# Shaping a nanobody against a DUF5071 protein

The target was a DUF5071 domain-containing protein from Planctomycetota.

Target sequence: MAIDVREHLPRDKFDIANAEALIALGHPAVSPVLPDLLEWLQDCNWPVSKPIGDFLTTLPNEMAPLIWTVLRGNDHVWKYWCIFRLISTMPADTAEQFRSELARLAEDPTETERQEELHEVAKDALNVLWPSDGG

Starting nanobody, numbered sequentially along its chain: QVQLAESGGGLVQPGGSLRLSCSASGGFDSIGIMGWYRQAPGKQRELVASINMKGSRRTNYADSVKGRFTISRDNVEKRVYLEMNNLKPEDTAVYYCNAELVLGEYWGQGTQVTVSS

Structure prediction before any mutation:
Amino acid sequence: MAIDVREHLPRDKFDIANAEALIALGHPAVSPVLPDLLEWLQDCNWPVSKPIGDFLTTLPNEMAPLIWTVLRGNDHVWKYWCIFRLISTMPADTAEQFRSELARLAEDPTETERQEELHEVAKDALNVLWPSDGG
Amino acid sequence: QVQLAESGGGLVQPGGSLRLSCSASGGFDSIGIMGWYRQAPGKQRELVASINMKGSRRTNYADSVKGRFTISRDNVEKRVYLEMNNLKPEDTAVYYCNAELVLGEYWGQGTQVTVSS
Repeated sequence: MAIDVREHLPRDKFDIANAEALIALGHPAVSPVLPDLLEWLQDCNWPVSKPIGDFLTTLPNEMAPLIWTVLRGNDHVWKYWCIFRLISTMPADTAEQFRSELARLAEDPTETERQEELHEVAKDALNVLWPSDGG
Repeated sequence: QVQLAESGGGLVQPGGSLRLSCSASGGFDSIGIMGWYRQAPGKQRELVASINMKGSRRTNYADSVKGRFTISRDNVEKRVYLEMNNLKPEDTAVYYCNAELVLGEYWGQGTQVTVSS
């Protein structure tokens, strides 16, 4: 059976109906468009980002390599929201691959990373994922 | 854990103005997004305005309020405001403050706004 997932990509930041249609199809049907869905988290202030973000949190293993593509890039705003919405909600064993990069962001950010407050969100994520001192 | 308290609601005539305030205590510095939602009787809660508290300071507004409402923040006083101008009867609702953190989401108790002749 053909699955026409690309016809349901949101057309704009208010297109909740198409976002929900993709969510209803679920994994693995939406696997080809997971990178497209992640682009809607470039600003989590957009209405469409909330249902998409909630859905992507249910797929931590599928999203981890896509998140790495963002972390290796230069869009510090997108990195912020990937950490805030996705990495912070992962099971600790899946999140472990990000721990060293979160620690670097928290303690040794570049100037542009600091201006986008990546050190702050990284500290919050570390505290949530690996609470120190029996947290 | 964040506690949110709204104020500034009330009764106003069409064309009037109100300013809602939301104070946040217990964790303000960890809030990533704050916003205002509203719910009229018999309707679903809907986004009115939101503002990024960290990173790029972007705002977003429902189409029905663009040009009339302005969301802003005061990080010293740990507050977010909604300036509502040119109010219309369809703006009548309970307005709720919302805060999103890495760990969870918090809501205020709501403040009533009534726009009536």

All structures and binding effects described here were computed, not measured.

## CDR1 and CDR2 around the target's Trp81

Round 1 tried Gly32Leu in CDR1, where the glycine only grazed the target's Tyr80, Trp81 and Phe84. The predicted verdict was a large loss, and the nanobody could no longer be placed reliably on the target. Leucine may have been too bulky, or the loop may have needed a backbone shape that glycine adopts more easily.

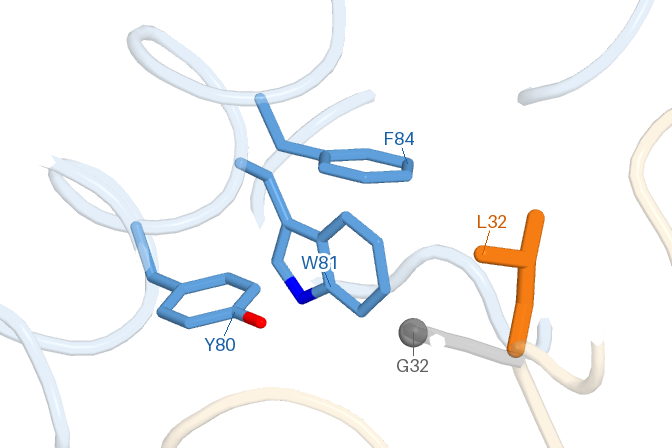
Gly32Leu beside the target's Tyr80, Trp81 and Phe84, with the old side chain gray, the new one orange and target residues blue. Throughout, dashed lines are the polar contacts of just the one model drawn; the description keeps to bonds found in a majority of the models.

Round 2 paired Ser30Lys in CDR1 with Asn52Ser in CDR2. Ser30 had brushed the target's Asp124, while Asn52 had hydrogen-bonded to its Asp43 and rested against its Asn45 and Trp81. With both mutations in place, predicted binding rose, making this design the current lead. Lys30 formed a salt bridge with Asp124, and Ser52 kept only light contact with Asn45 and Trp81. Nearby, the binder's Ser56 gained a backbone hydrogen bond to the target's Glu116. The new charge pair, a less crowded CDR2 or both could have been responsible.

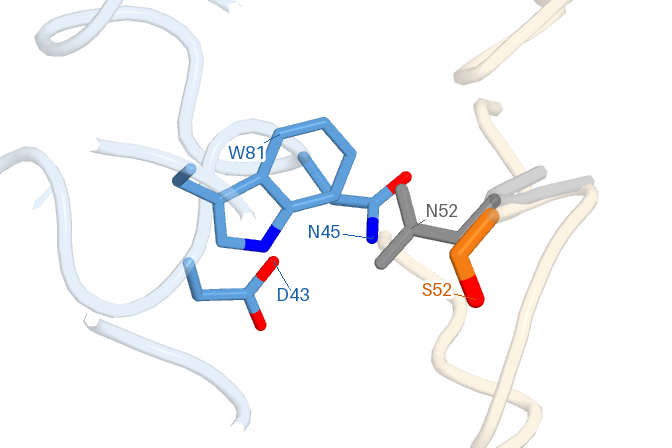
Asn52Ser near the target's Asp43, Asn45 and Trp81.

Round 3 tested Ser52Thr, adding a methyl group to the serine that skimmed the target's Asn45 and Trp81. The mutation was predicted to weaken binding, so serine stayed. Threonine made fuller contact with both residues, but the binder's neighboring Ile51 lost its backbone hydrogen bond to Asn45. Extra bulk here may have nudged the backbone out of position.

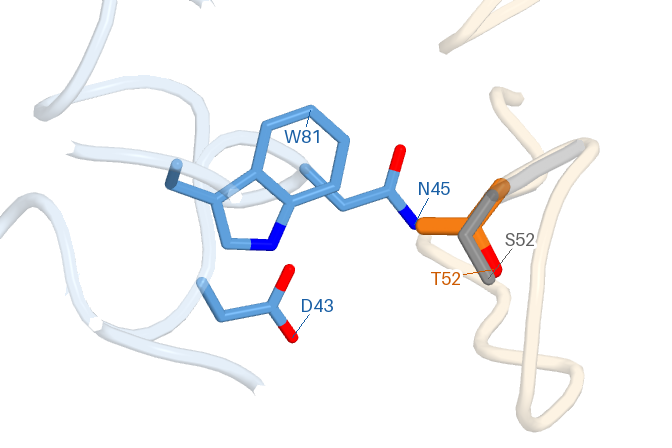
Ser52Thr with the target's Asp43, Asn45 and Trp81.

## Charged residues along the interface

Round 4 reversed a CDR2 charge with Lys54Glu. The lysine had lain against the target's Tyr80 and Glu117. The mutant was expected to stick less well than the current lead and was dropped. Glu54 sat close to Glu117, so repulsion between negative charges was the likely cost, even though the binder's Lys30 gained a salt bridge to the target's Glu120.

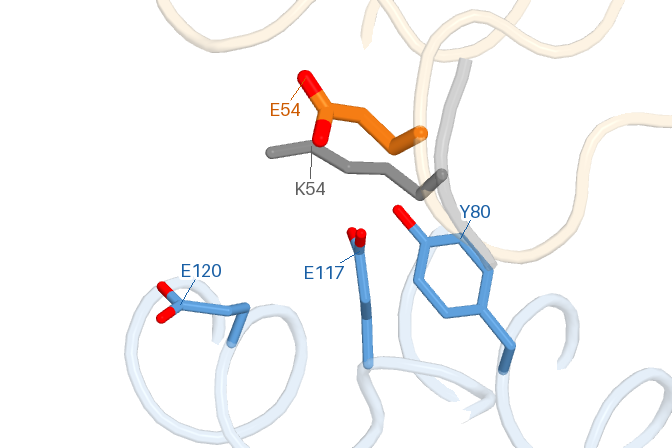
Lys54Glu beside the target's Tyr80, Glu117 and Glu120.

Round 5 combined Lys30Arg with Glu105Asp in CDR3. The original residues had formed salt bridges with the target's Asp124 and Lys50, respectively. The pair yielded a weaker computed grip than the current lead's and was not kept. Asp105 preserved its bridge, whereas Arg30 hardly engaged Asp124. That cast suspicion on the arginine, although neither mutation was tested alone. Keeping a charge did not guarantee keeping its interaction.

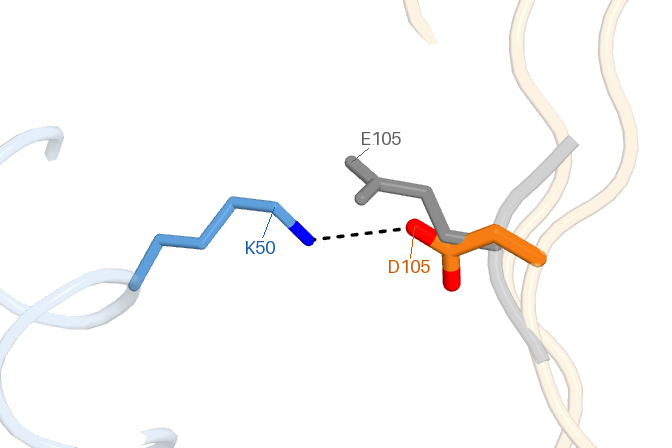
Glu105Asp opposite the target's Lys50.

## The surface around the target's Tyr80 and Trp81

Round 6 made Ile33Leu in CDR1, where isoleucine had been touching the target's Asn45 and Trp81. The computed verdict was a large gain, and the mutant became the current lead. Leu33 kept those contacts and also reached the target's Cys44. Leucine is the same size as isoleucine but branches farther from the backbone, which probably suited this surface better. The gain came even though the binder's Tyr37 and Glu100 lost their polar links to the target's Lys50.

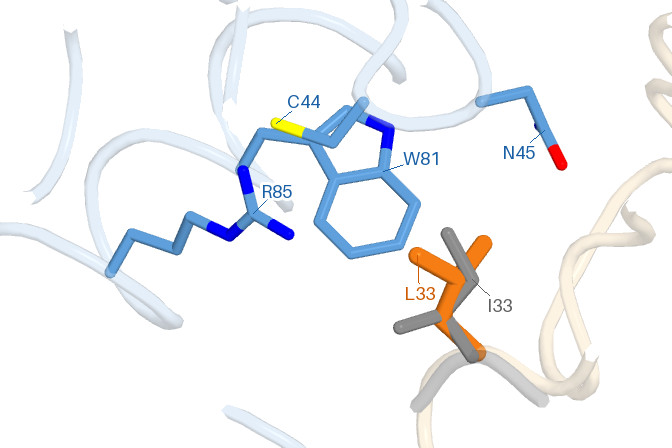
Ile33Leu among the target's Cys44, Asn45, Trp81 and Arg85.

Round 7 used Lys54Asn to replace the lysine lying along the target's Tyr80 and Glu117. With asparagine in place, modelled binding fell, and the lysine was retained. Asn54 still touched Tyr80 and hydrogen-bonded to the target's Glu116, but lost Glu117. The binder's Lys30 also lost its salt bridge. Together with round 4, this suggested that a long, positive side chain suited this acidic patch.

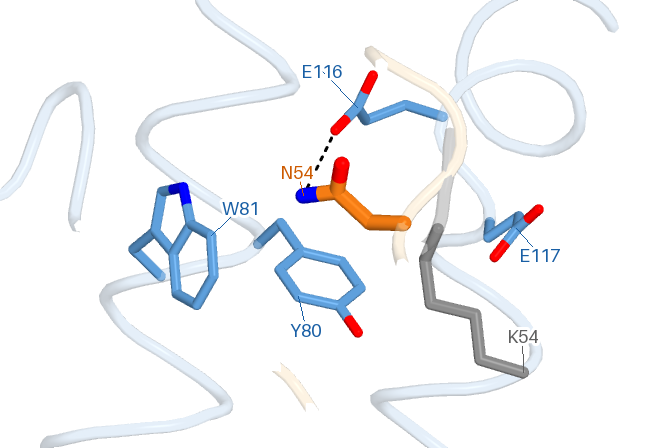
Lys54Asn near the target's Tyr80, Trp81, Glu116 and Glu117.

Round 8 introduced Leu33Phe together with Leu103Pro in CDR3. Leu33 had nestled against the target's Cys44, Asn45 and Trp81, and Leu103 against its Val128. The combination was predicted to weaken binding sharply and was discarded. No dependable bound arrangement emerged, leaving no contacts to interpret. Phenylalanine may have overfilled its site, or proline may have distorted CDR3.

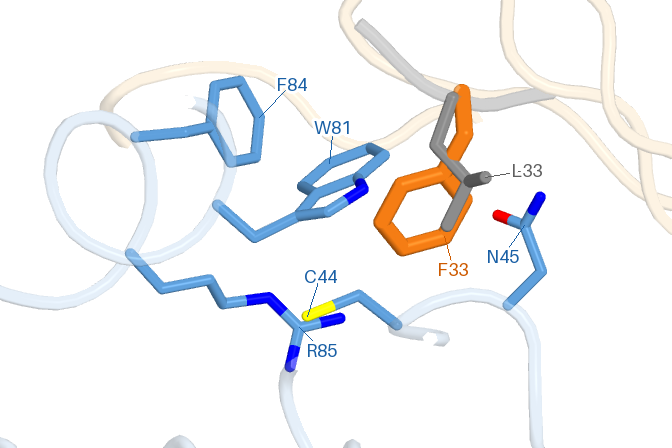
Leu33Phe with the target's Cys44, Asn45, Trp81, Phe84 and Arg85.

## CDR3 against the target's helices

Round 9 joined Gly55Pro in CDR2 with Val102Phe in CDR3. Gly55 had made a backbone hydrogen bond to the target's Glu117, and Val102 had contacted its Phe84 and Val128. This variant was predicted to hold on less well than the current lead, which stayed unchanged. Phe102 spread farther across the helices, adding the target's Ser88, Val121, Asp124 and Ala125. Pro55 touched the target's Glu116 but lost the bond to Glu117, consistent with proline having no backbone NH to donate. Either that loss or an oversized ring at position 102 could have outweighed the wider contact.

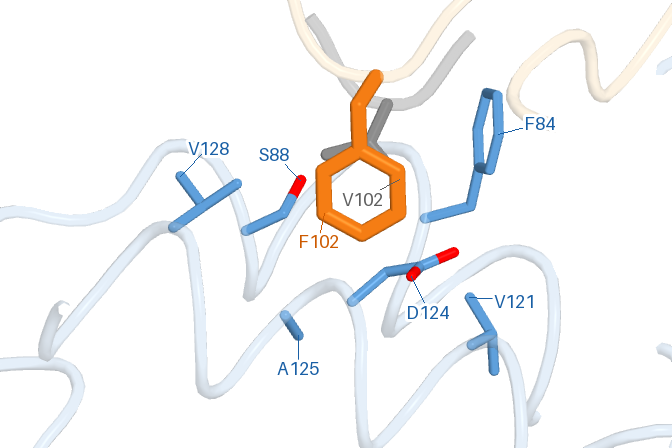
Val102Phe against the target's Phe84, Ser88, Val121, Asp124, Ala125 and Val128.

Round 10 joined Glu100Leu with Val102Ile, both in CDR3. Glu100 had leaned on the target's Phe84 and formed a salt bridge with its Arg85, while Val102 had met its Phe84 and Val128. The pair gave a firmer predicted grip, and this design became the current lead. Leu100 gave up the salt bridge but stayed on Phe84, and Ile102 added the target's Ser88 and Asp124 to valine's contacts. Better nonpolar coverage around Phe84 plausibly made up for the lost charge pair, though the two contributions could not be separated.

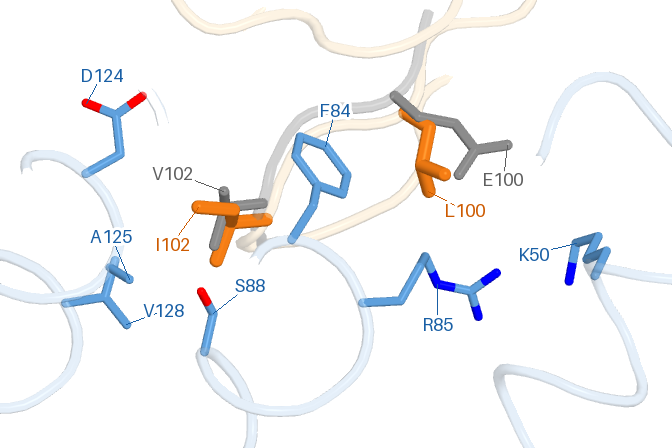
Glu100Leu and Val102Ile near the target's Phe84, Arg85, Ser88, Asp124 and Val128.

## CDR2 beside the target's loops

Round 11 tried Lys54Arg with Arg57His. Lys54 had contacted the target's Tyr80 and Glu117, while Arg57 had only brushed Glu117. The predicted effect was neutral, and neither mutation was carried forward. Arg54 kept lysine's partners, and His57 made no lasting contact with the target. This fitted the idea that position 54 favored length and positive charge, while position 57 contributed little directly.

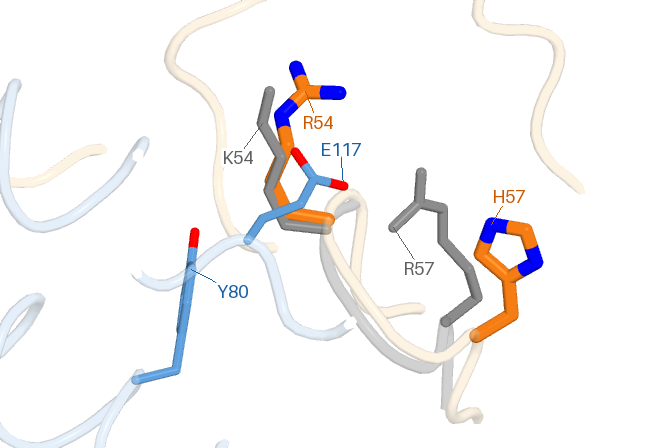
Lys54Arg and Arg57His with the target's Tyr80 and Glu117.

Round 12 made Ile51Leu, at a residue whose backbone hydrogen-bonded to the target's Asn45. With leucine in place, computed binding stayed about level, so the current lead kept isoleucine. The hydrogen bond survived, probably because it depended little on which of these similar side chains was attached. A new salt bridge between the binder's Lys54 and the target's Glu120 brought no clear benefit.

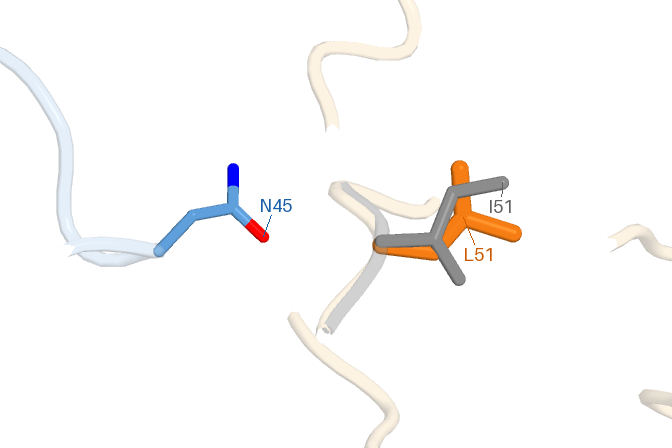
Ile51Leu beside the target's Asn45.

## From the target's Phe84 to its Asn45

Round 13 tested Leu101Phe in CDR3, where leucine had scarcely reached the target's Phe84. The mutation was predicted to leave binding essentially unchanged and was not adopted. Phe101 made equally faint contact, suggesting that this position was poorly placed to use a larger hydrophobic group.

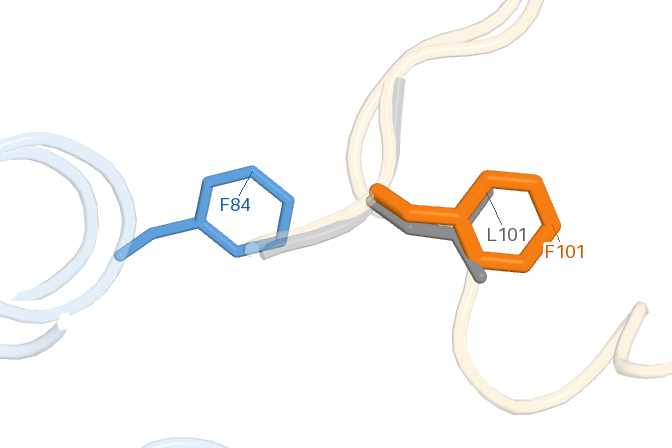
Leu101Phe near the target's Phe84.

Round 14 tested Ile102Asn next door. The isoleucine had sat against the target's Phe84, Ser88, Asp124 and Val128. The nanobody bearing asparagine was expected to bind less well than the current lead and was set aside. Asn102 stayed on Phe84 and hydrogen-bonded to Ser88, but lost Asp124 and Val128. A polar bond apparently could not replace isoleucine's hydrophobic fit.

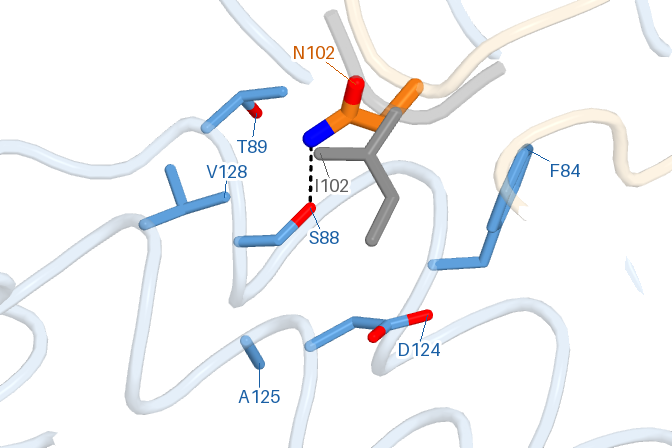
Ile102Asn among the target's Phe84, Ser88, Asp124 and Val128.

Round 15 combined Ser50Tyr and Arg57Tyr in CDR2. The binder's Ser50 had tucked against the target's Asn45 and hydrogen-bonded to it, while Arg57 had grazed the target's Glu117. The pair yielded a far weaker modelled grip and was rejected. Tyr50 still touched Asn45 but without the hydrogen bond, and the binder's Ile51 and Ser52 also lost hydrogen bonds to that residue. Tyr57 found no steady partner. Crowding at position 50 seemed the likelier cause, since position 57 had tolerated a change in round 11, but neither tyrosine was tested alone.

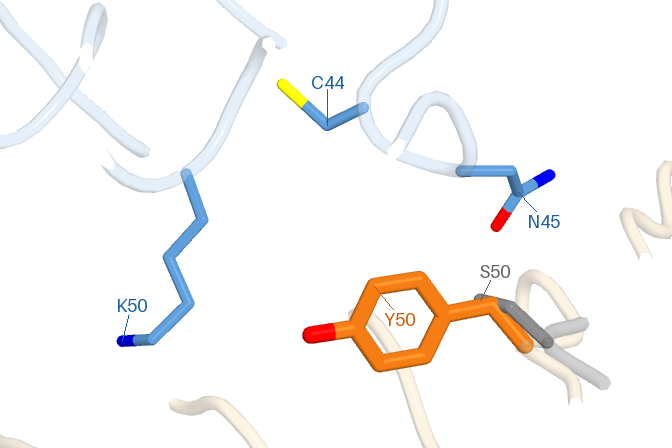
Ser50Tyr beside the target's Cys44, Asn45 and Lys50.

## The whole interface

The best design came from round 10. It carried Ser30Lys, Ile33Leu, Asn52Ser, Glu100Leu and Val102Ile, and was predicted to bind far better than the starting nanobody.

Final sequence: QVQLAESGGGLVQPGGSLRLSCSASGGFDKIGLMGWYRQAPGKQRELVASISMKGSRRTNYADSVKGRFTISRDNVEKRVYLEMNNLKPEDTAVYYCNALLILGEYWGQGTQVTVSS

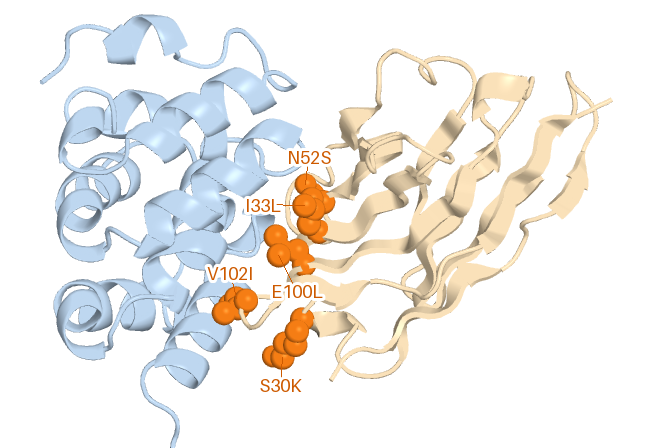
The final complex, with the target pale blue, the binder pale orange and side chains that differ from the start shown as orange spheres.

The predictions favored a binder that surrounded the target's Asn45 with hydrogen bonds, supplied by binder positions 50, 51, 52, 58 and 60. Several involved the backbone, and small serines at 50 and 52 appeared to leave room for them. Alongside, leucine at 33, against the target's Cys44, Asn45 and Trp81, gave the clearest predicted gain from a single mutation.

On the helical surface around the target's Phe84 and Val128, the models preferred medium-sized aliphatic side chains: the binder's Leu100, Ile102 and Leu103. Near acidic residues they favored positive charge, with lysine at 30 facing the target's Asp124 and lysine or arginine at 54 beside its Glu117. The backbones of the binder's Gly55 and Ser56 held the target's Glu117 and Glu116, while the binder's Glu105 paired with the target's Lys50.

The predictions argued against leucine at binder position 32, threonine at 52, an acidic or short polar residue at 54, and asparagine at 102. Aromatic rings at 33, 50 and 102, prolines at 55 and 103, and arginine at 30 were also suspect, though each appeared only alongside another mutation. Overall, the models favored side chains that fitted this target closely while leaving the binder's backbone hydrogen bonds intact.